# Mutational analysis of a minibinder

The target was a dinitrogenase iron-molybdenum cofactor biosynthesis domain-containing protein.

Target sequence: MKVAVSAAGQDLDGPVDSRFGRCGYFIAVEQDTDQWEVIPNSSNASGEGAGIKTSQMLVNLGIKAVLTGNVGPKAMATLQAAGVKVYLGAGGTVRESLERYRRGELTPAQEPSVGQHHGQGKGASI

Starting binder sequence: ETMAERFLRVGHRWLRDDPRKLRRFDEFYEIALRKYGDPDTAAMQAFLYFMLYGDDDERFTNKFIQ

Modelled complex:
Amino acid sequence: MKVAVSAAGQDLDGPVDSRFGRCGYFIAVEQDTDQWEVIPNSSNASGEGAGIKTSQMLVNLGIKAVLTGNVGPKAMATLQAAGVKVYLGAGGTVRESLERYRRGELTPAQEPSVGQHHGQGKGASI
Amino acid sequence: ETMAERFLRVGHRWLRDDPRKLRRFDEFYEIALRKYGDPDTAAMQAFLYFMLYGDDDERFTNKFIQ
Repeated sequence: MKVAVSAAGQDLDGPVDSRFGRCGYFIAVEQDTDQWEVIPNSSNASGEGAGIKTSQMLVNLGIKAVLTGNVGPKAMATLQAAGVKVYLGAGGTVRESLERYRRGELTPAQEPSVGQHHGQGKGASI
Repeated sequence: ETMAERFLRVGHRWLRDDPRKLRRFDEFYEIALRKYGDPDTAAMQAFLYFMLYGDDDERFTNKFIQ
């Protein structure tokens, strides 16, 4: 299972970048082997749609979970429709966020949906 | 619910007040389905195309022609 972390640098000891679509890199980690790779985010300089294009890239790479700080509503809809879990509590180093994820200390983001279930007011403020 | 069904449902909800774009979204899905043969891939492509270009009628129309 591959987990991606939005990152400012190219290794596990660099900082998390809180910006999903604008981060410089993703660090993708295979949970079964702990092998990891750097994925440059070529979409980070795009105008509109950087987060959507980033979402497509990660889906195509087989990413099943994303650890990040902020995700726009269209990117969130794309990731969640593709079955990618999104965790918005990432911070510190990439390694630190991965450890919190493995310990179950990060909660998956929920998407408010109009006309489905219980709405939350905070979803409308972004 | 499959990934294709989820992408189509979310796209239809976003377009519910614009019947012309709704019809174009469904047309693009059918074109993508013929091209890729896989409903999940086709639905994702239609959804991404709308999310990227759906506010630009000229770009939205031109992508269908190609």

All structures and binding outcomes below were predicted computationally, and none was measured.

## Round 1

The starting binder, the first reference, received R13E + L48I. Arg13 (helix 1) had grazed target Ser113 and Val114, and Leu48 (helix 3) had rested against target Gln56. The pair was predicted to boost binding, and the variant became the reference. Glu13 made no stable contact, whereas Ile48 reached target Ile52, Gln56 and Thr78, suggesting that its β-branched shape fitted this surface better.

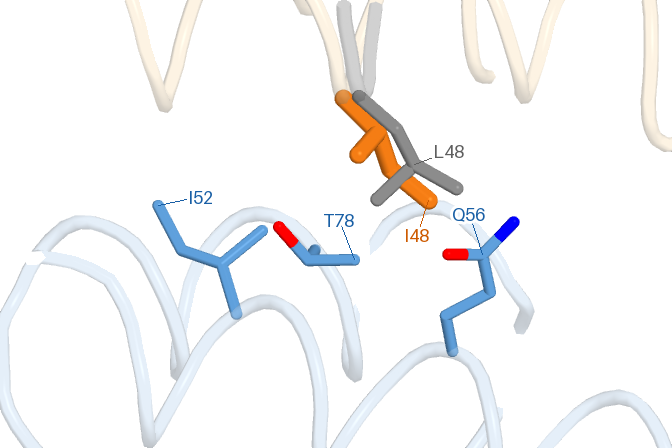
L48I beside target Ile52, Gln56 and Thr78, with the old side chain gray, the new one orange and target residues blue. In every panel, a dashed line is a polar contact in that particular model; the text goes by what most predictions agree on, which may be fewer bonds.

## Round 2

Q45N + I48L shortened Gln45 (helix 3), which had brushed target Gln56, and replaced the isoleucine lying against target Ile52, Gln56 and Thr78. Predicted binding was weaker, so the reference stood. Asn45 formed no lasting contact and Leu48 retained only target Gln56; either loss could have contributed.

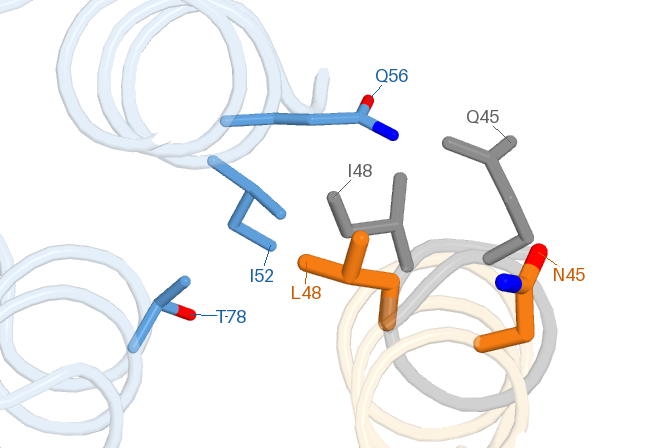
Q45N + I48L with target Ile52, Gln56 and Thr78.

## Round 3

Before R6L + Q45V + R59K, Arg6 (helix 1) lay against target Ala81, while Gln45 and Arg59 (helix 4) skimmed target Gln56 and Glu48, respectively. The variant ranked far worse and was dropped. It could not be placed reliably on the target, leaving the cause unresolved.

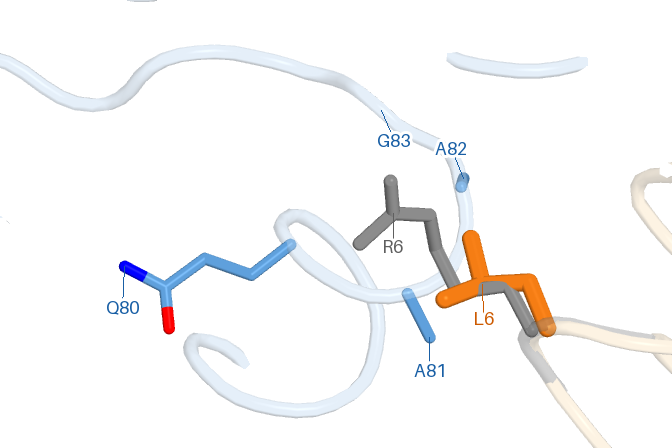
R6L superimposed on the reference pose, with target Gln80, Ala81, Ala82 and Gly83.

## Round 4

V10A + D17N + A46V changed Val10 (helix 1), which had contacted target Ala81, and two residues without stable target contacts, Asp17 (loop) and Ala46 (helix 3). The combination was predicted to strengthen binding and was carried forward. Ala10 no longer engaged the target, but binder Gln45 gained a hydrogen bond to target Gln56. The benefit may have been indirect, perhaps through alanine's helix preference or altered packing within the binder.

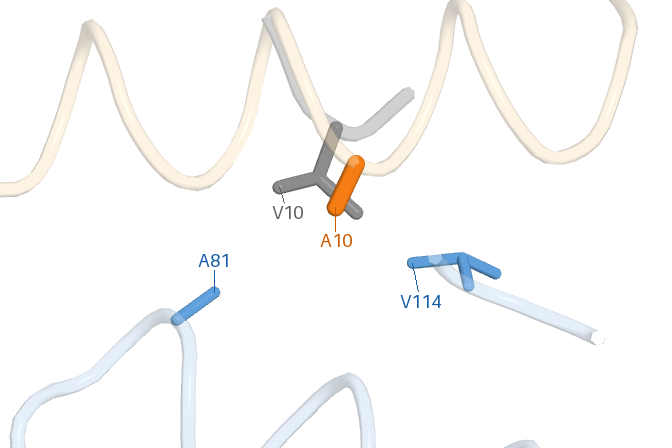
V10A with target Ala81 and Val114.

## Round 5

A10V + E13R + I48L restored three starting residues. Ala10 had lacked a steady partner, Glu13 had grazed target Val114, and Ile48 had spanned target Ile52, Gln56 and Thr78. The reversions were predicted to be harmful and were discarded. Val10 regained target Ala81, Arg13 made no stable contact, and Leu48 kept only target Gln56. Binder Phe7 lost target Thr78 and binder Gln45 lost its hydrogen bond. Poorer packing plausibly outweighed a new salt bridge between binder Asp55 and target Lys74.

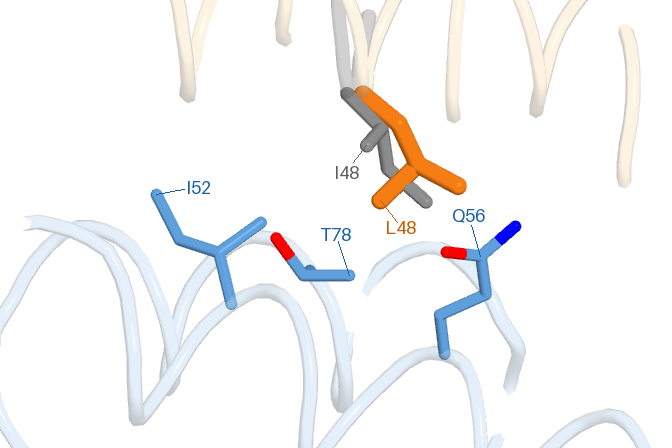
I48L with target Ile52, Gln56 and Thr78.

## Round 6

F7Y + A10E + L52Q added polarity at three sites. Phe7 (helix 1) had covered target Thr78, Ala81 and Ala82, Ala10 had no stable contact, and Leu52 (helix 3) had met target Gly49, Ile52 and Lys53. Predicted binding was much weaker, and the reference was retained. No dependable pose emerged, although burying polar groups against largely nonpolar surfaces may have been costly.

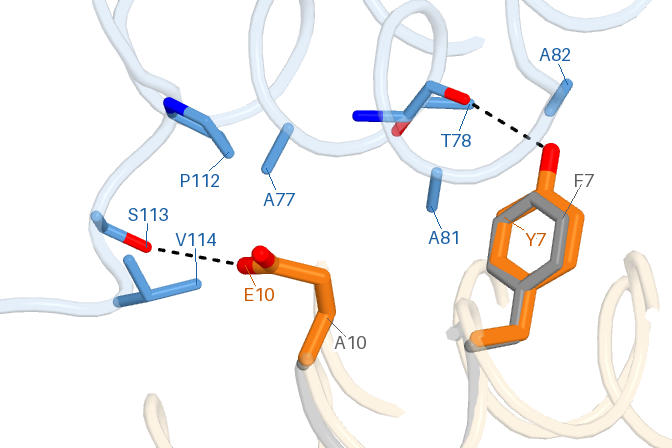
F7Y + A10E with target residues including Thr78, Ala81, Ala82 and Val114.

## Round 7

W14V + L52I replaced Trp14 (helix 1), which had lain against target Pro73 and Lys74, and Leu52, which had contacted target Gly49, Ile52 and Lys53. The pair was predicted to diminish binding sharply and was not kept. In the binder, Val14 had no steady partner, Ile52 lost target Gly49, and Gln45 lost its hydrogen bond. Valine was probably too small to replace the indole ring, though its effect was not isolated.

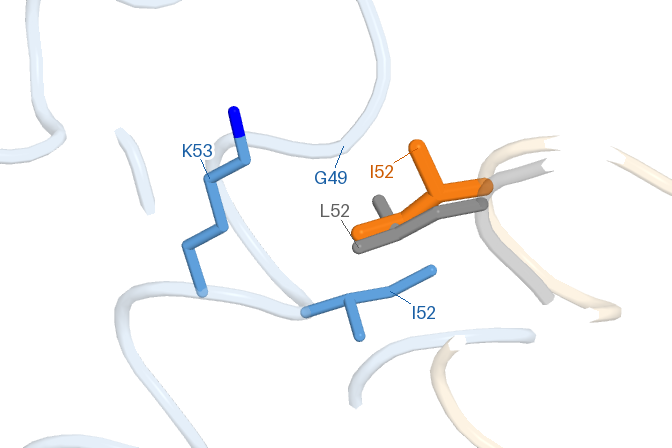
Binder L52I with target Gly49, Ile52 and Lys53.

## Round 8

Q45M removed the amide that had hydrogen-bonded to target Gln56. This mutation ranked worse, leaving the reference unchanged. Met45 only brushed that residue. A polar side chain may have suited this site better, although the hydrogen bond itself was not necessarily the reason.

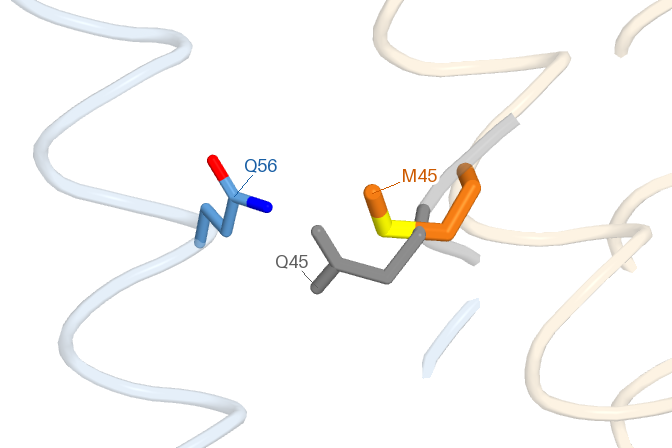
Q45M with target Gln56.

## Round 9

M3R + K63R + Q66N altered Met3 (helix 1), which had touched target Ala82, along with Lys63 (helix 4) and the terminal Gln66, neither in stable contact. Predicted binding was essentially unchanged, and the reference stayed. Arg3 approached the similarly charged target Lys64, while Arg63 and Asn66 remained unengaged. Binder Phe7 lost target Thr78 and binder Gln45 lost its hydrogen bond, suggesting that neither contact was essential.

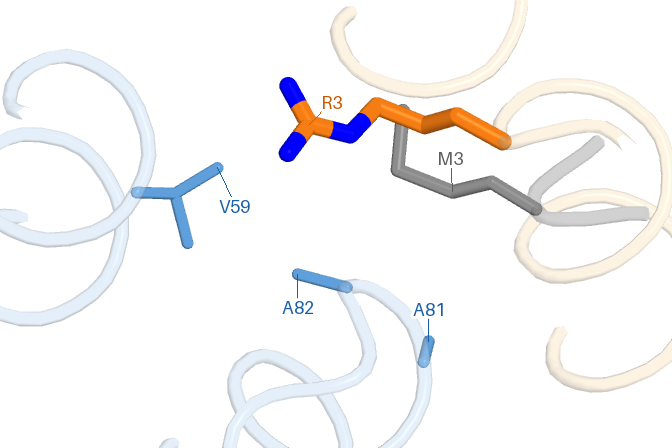
M3R with target Val59, Ala81 and Ala82.

## Round 10

W14Y + M51N exchanged Trp14, adjoining target Pro73 and Lys74, and Met51 (helix 3), which had contacted target Ile52 and Lys74 with a backbone hydrogen bond to the latter. The mutations were predicted to weaken binding and were dropped. Tyr14 merely grazed target Ala77, Asn51 had no lasting contact, and binder Leu52 lost target Lys53. New contacts from binder Met3, Arg6 and Met44 apparently did not offset the reduced packing around target Lys74.

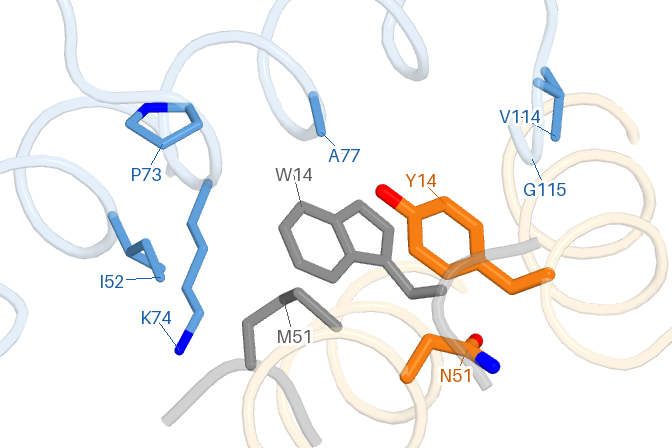
W14Y + M51N with target residues including Ile52, Pro73, Lys74 and Ala77.

## Round 11

Before F7M + W14V + M51Y, Phe7 covered target Thr78, Ala81 and Ala82, while Trp14 and Met51 shared target Lys74 and touched target Pro73 and Ile52, respectively. The variant ranked far worse and was set aside. Met7 kept only the two alanines, binder Val14 skimmed target Val114, and Tyr51 met target Lys74 and Ala77 without the backbone hydrogen bond. Weakening several hydrophobic anchors together probably outweighed contacts gained elsewhere.

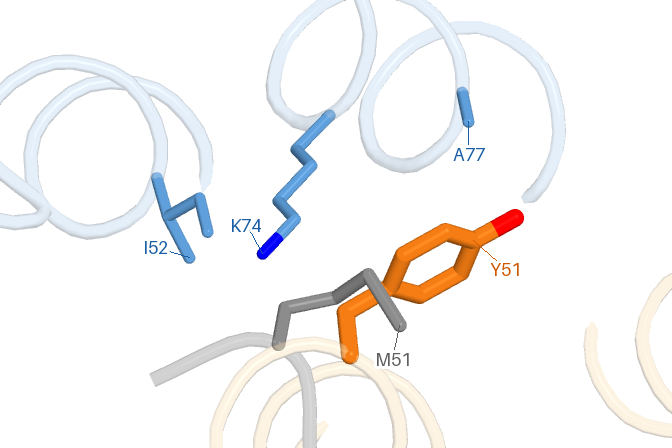
M51Y with target Ile52, Lys74 and Ala77.

## Round 12

F47I + I48V changed neighbors on helix 3. Phe47 had rested on target Ala77 and Thr78, and Ile48 on target Ile52, Gln56 and Thr78. The pair was predicted to be very harmful, so the reference remained. Without a trustworthy pose, lost hydrophobic volume at the center of the interface was only a possible explanation.

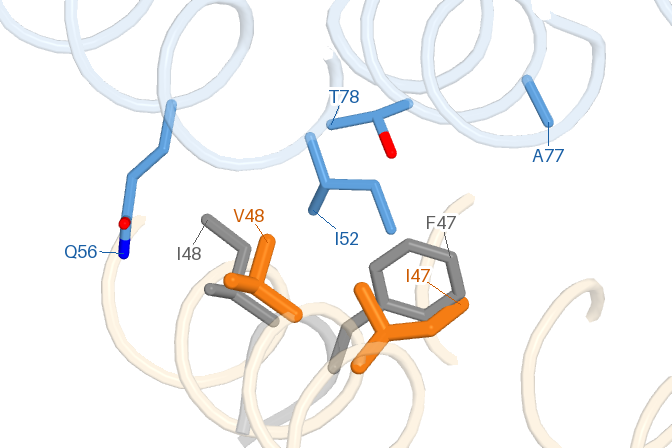
F47I + I48V with target Ile52, Gln56, Ala77 and Thr78.

## Round 13

R6F + F7Y + I48L changed three contacting residues. Arg6 had touched target Ala81 and hydrogen-bonded to its backbone, Phe7 had covered target Thr78, Ala81 and Ala82, and Ile48 had spanned target Ile52, Gln56 and Thr78. Predicted binding was far weaker, and the variant was discarded. Its placement was too uncertain to interpret, although F7Y and I48L had each appeared in earlier unfavorable combinations.

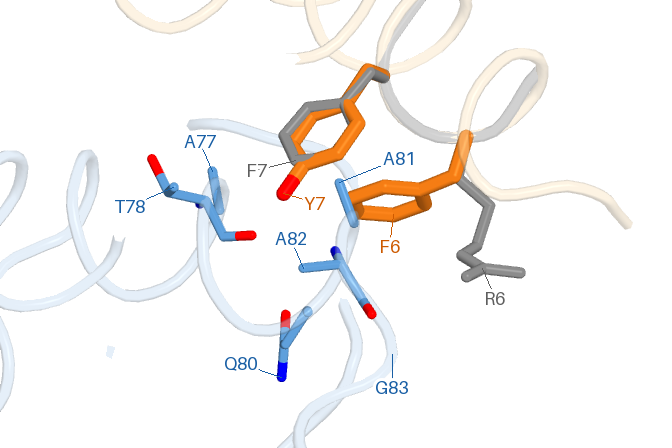
R6F + F7Y superimposed on the reference pose, with target residues including Thr78, Gln80, Ala81 and Ala82.

## Round 14

F47L removed the ring lying against target Ala77 and Thr78. Alone, it was predicted to diminish binding greatly and was not adopted. Leu47 made no stable contact, and binder Phe7, Gln45 and Leu52 also lost interactions. The phenyl ring probably both reached the target helix and kept the surrounding interface seated.

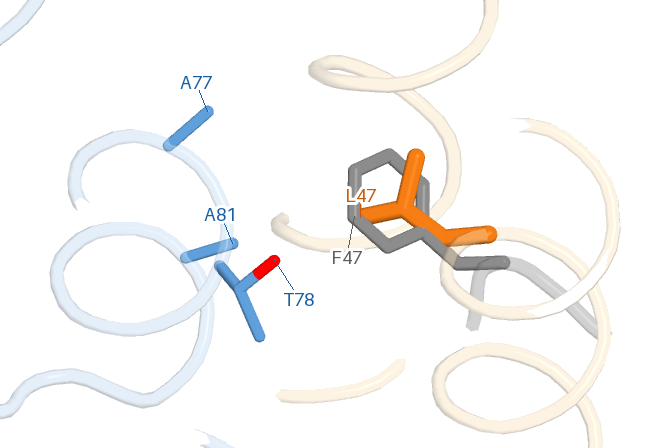
F47L with target Ala77, Thr78 and Ala81.

## Round 15

F7H + A10L replaced the phenylalanine over target Thr78, Ala81 and Ala82 and enlarged the unengaged binder Ala10. The variant ranked much worse than the reference, which was kept. His7 and Leu10 each touched only target Ala81, which binder Phe47 now also reached, while binder Ile48 lost target Thr78. The smaller, more polar histidine likely covered this patch poorly, though Leu10 may also have crowded it.

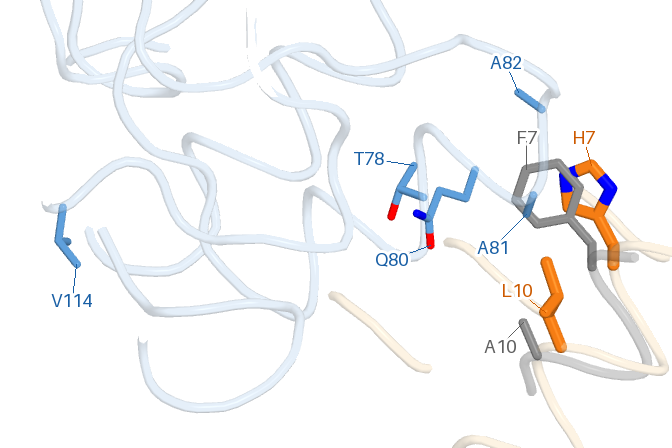
F7H + A10L with target residues including Thr78, Ala81 and Ala82.

## Round 16

W14L substituted an aliphatic chain for the indole against target Pro73 and Lys74. It was predicted to weaken binding and was not retained. Leu14 found no steady partner, and binder Leu52 lost target Gly49 and Lys53. Hydrophobicity alone seemed insufficient: a broad ring probably better covered the proline and the lysine's hydrocarbon stem.

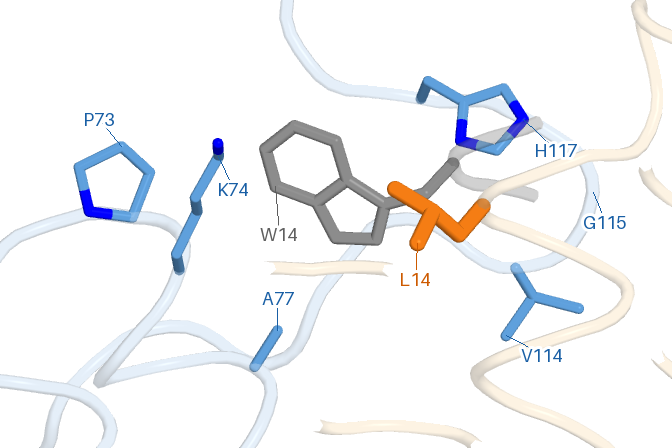
W14L with target residues including Pro73, Lys74 and Ala77.

## Round 17

M3R + A10V + I48V altered Met3, beside target Ala82, the unengaged binder Ala10, and Ile48, against target Ile52, Gln56 and Thr78. The set was predicted to be harmless but offered no gain, so the reference stood. Arg3 hydrogen-bonded to the backbone of target Ala82 while nearing the positive target Lys64. Val10 touched target Ala81, Val48 kept target Ile52 and Gln56, and binder Asp55 paired with target Lys74. At position 48, β-branching may have mattered more than reaching target Thr78, although the other mutations could have compensated.

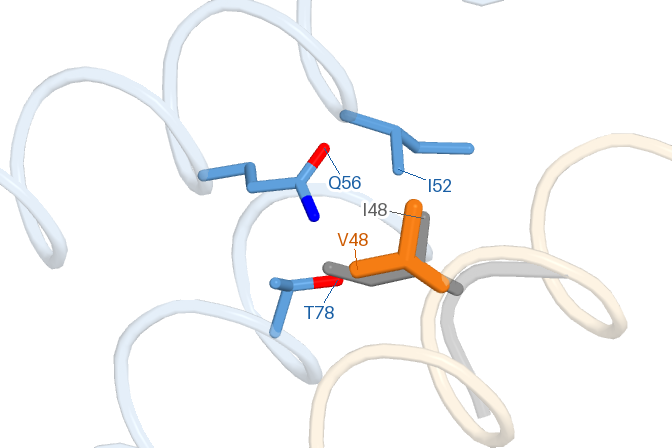
I48V with target Ile52, Gln56 and Thr78.

## Round 18

T61F enlarged Thr61 (helix 4), which had no stable target contact. Predicted binding was stronger, and the variant became the reference. Phe61 did not engage the target either, and binder Gln45 lost its hydrogen bond, so the contacts did not explain the gain.

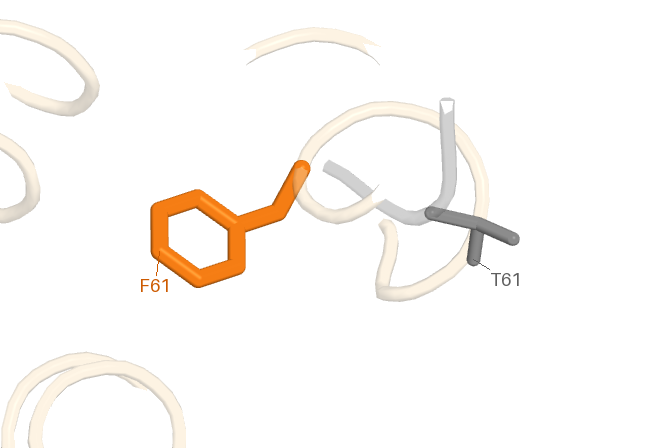
T61F with the earlier binder superimposed on the variant's pose and no target residue near enough to draw.

## Final design and target preferences

The best design came from round 18 and carried V10A + R13E + D17N + A46V + L48I + T61F. It ranked far better than the start, and its confidently modelled interface included contacts from binder Glu13 and Arg16 to target His117.

Final binder sequence: ETMAERFLRAGHEWLRNDPRKLRRFDEFYEIALRKYGDPDTAAMQVFIYFMLYGDDDERFFNKFIQ

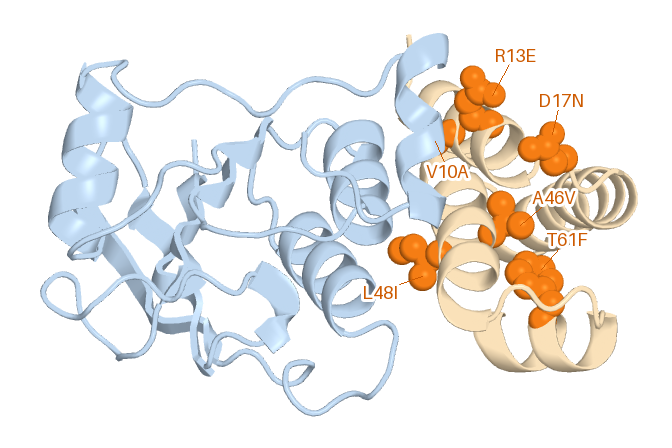
The final complex, with the target pale blue, the binder pale orange and side chains differing from the start as orange spheres.

The predictions favored a hydrophobic face on binder helices 1 and 3, built on three aromatic residues: Phe7 over target Thr78, Ala81 and Ala82; Trp14 against target Pro73, Lys74 and Ala77; and Phe47 on target Ala77 and Thr78. Beside them, they favored a β-branched residue at position 48, with isoleucine best supported, and nonpolar Met51 and Leu52 around target Ile52, although these three positions were mutated only in combinations. Glutamine was preferred to methionine at position 45, and phenylalanine to threonine at position 61, outside the interface. Positions 3, 63 and 66 appeared tolerant.

The clearest changes to avoid were leucine substitutions for binder Phe47 or Trp14. Combinations that returned leucine to position 48, replaced binder Arg6, or added polarity at positions 7, 51 or 52 were also predicted to weaken binding.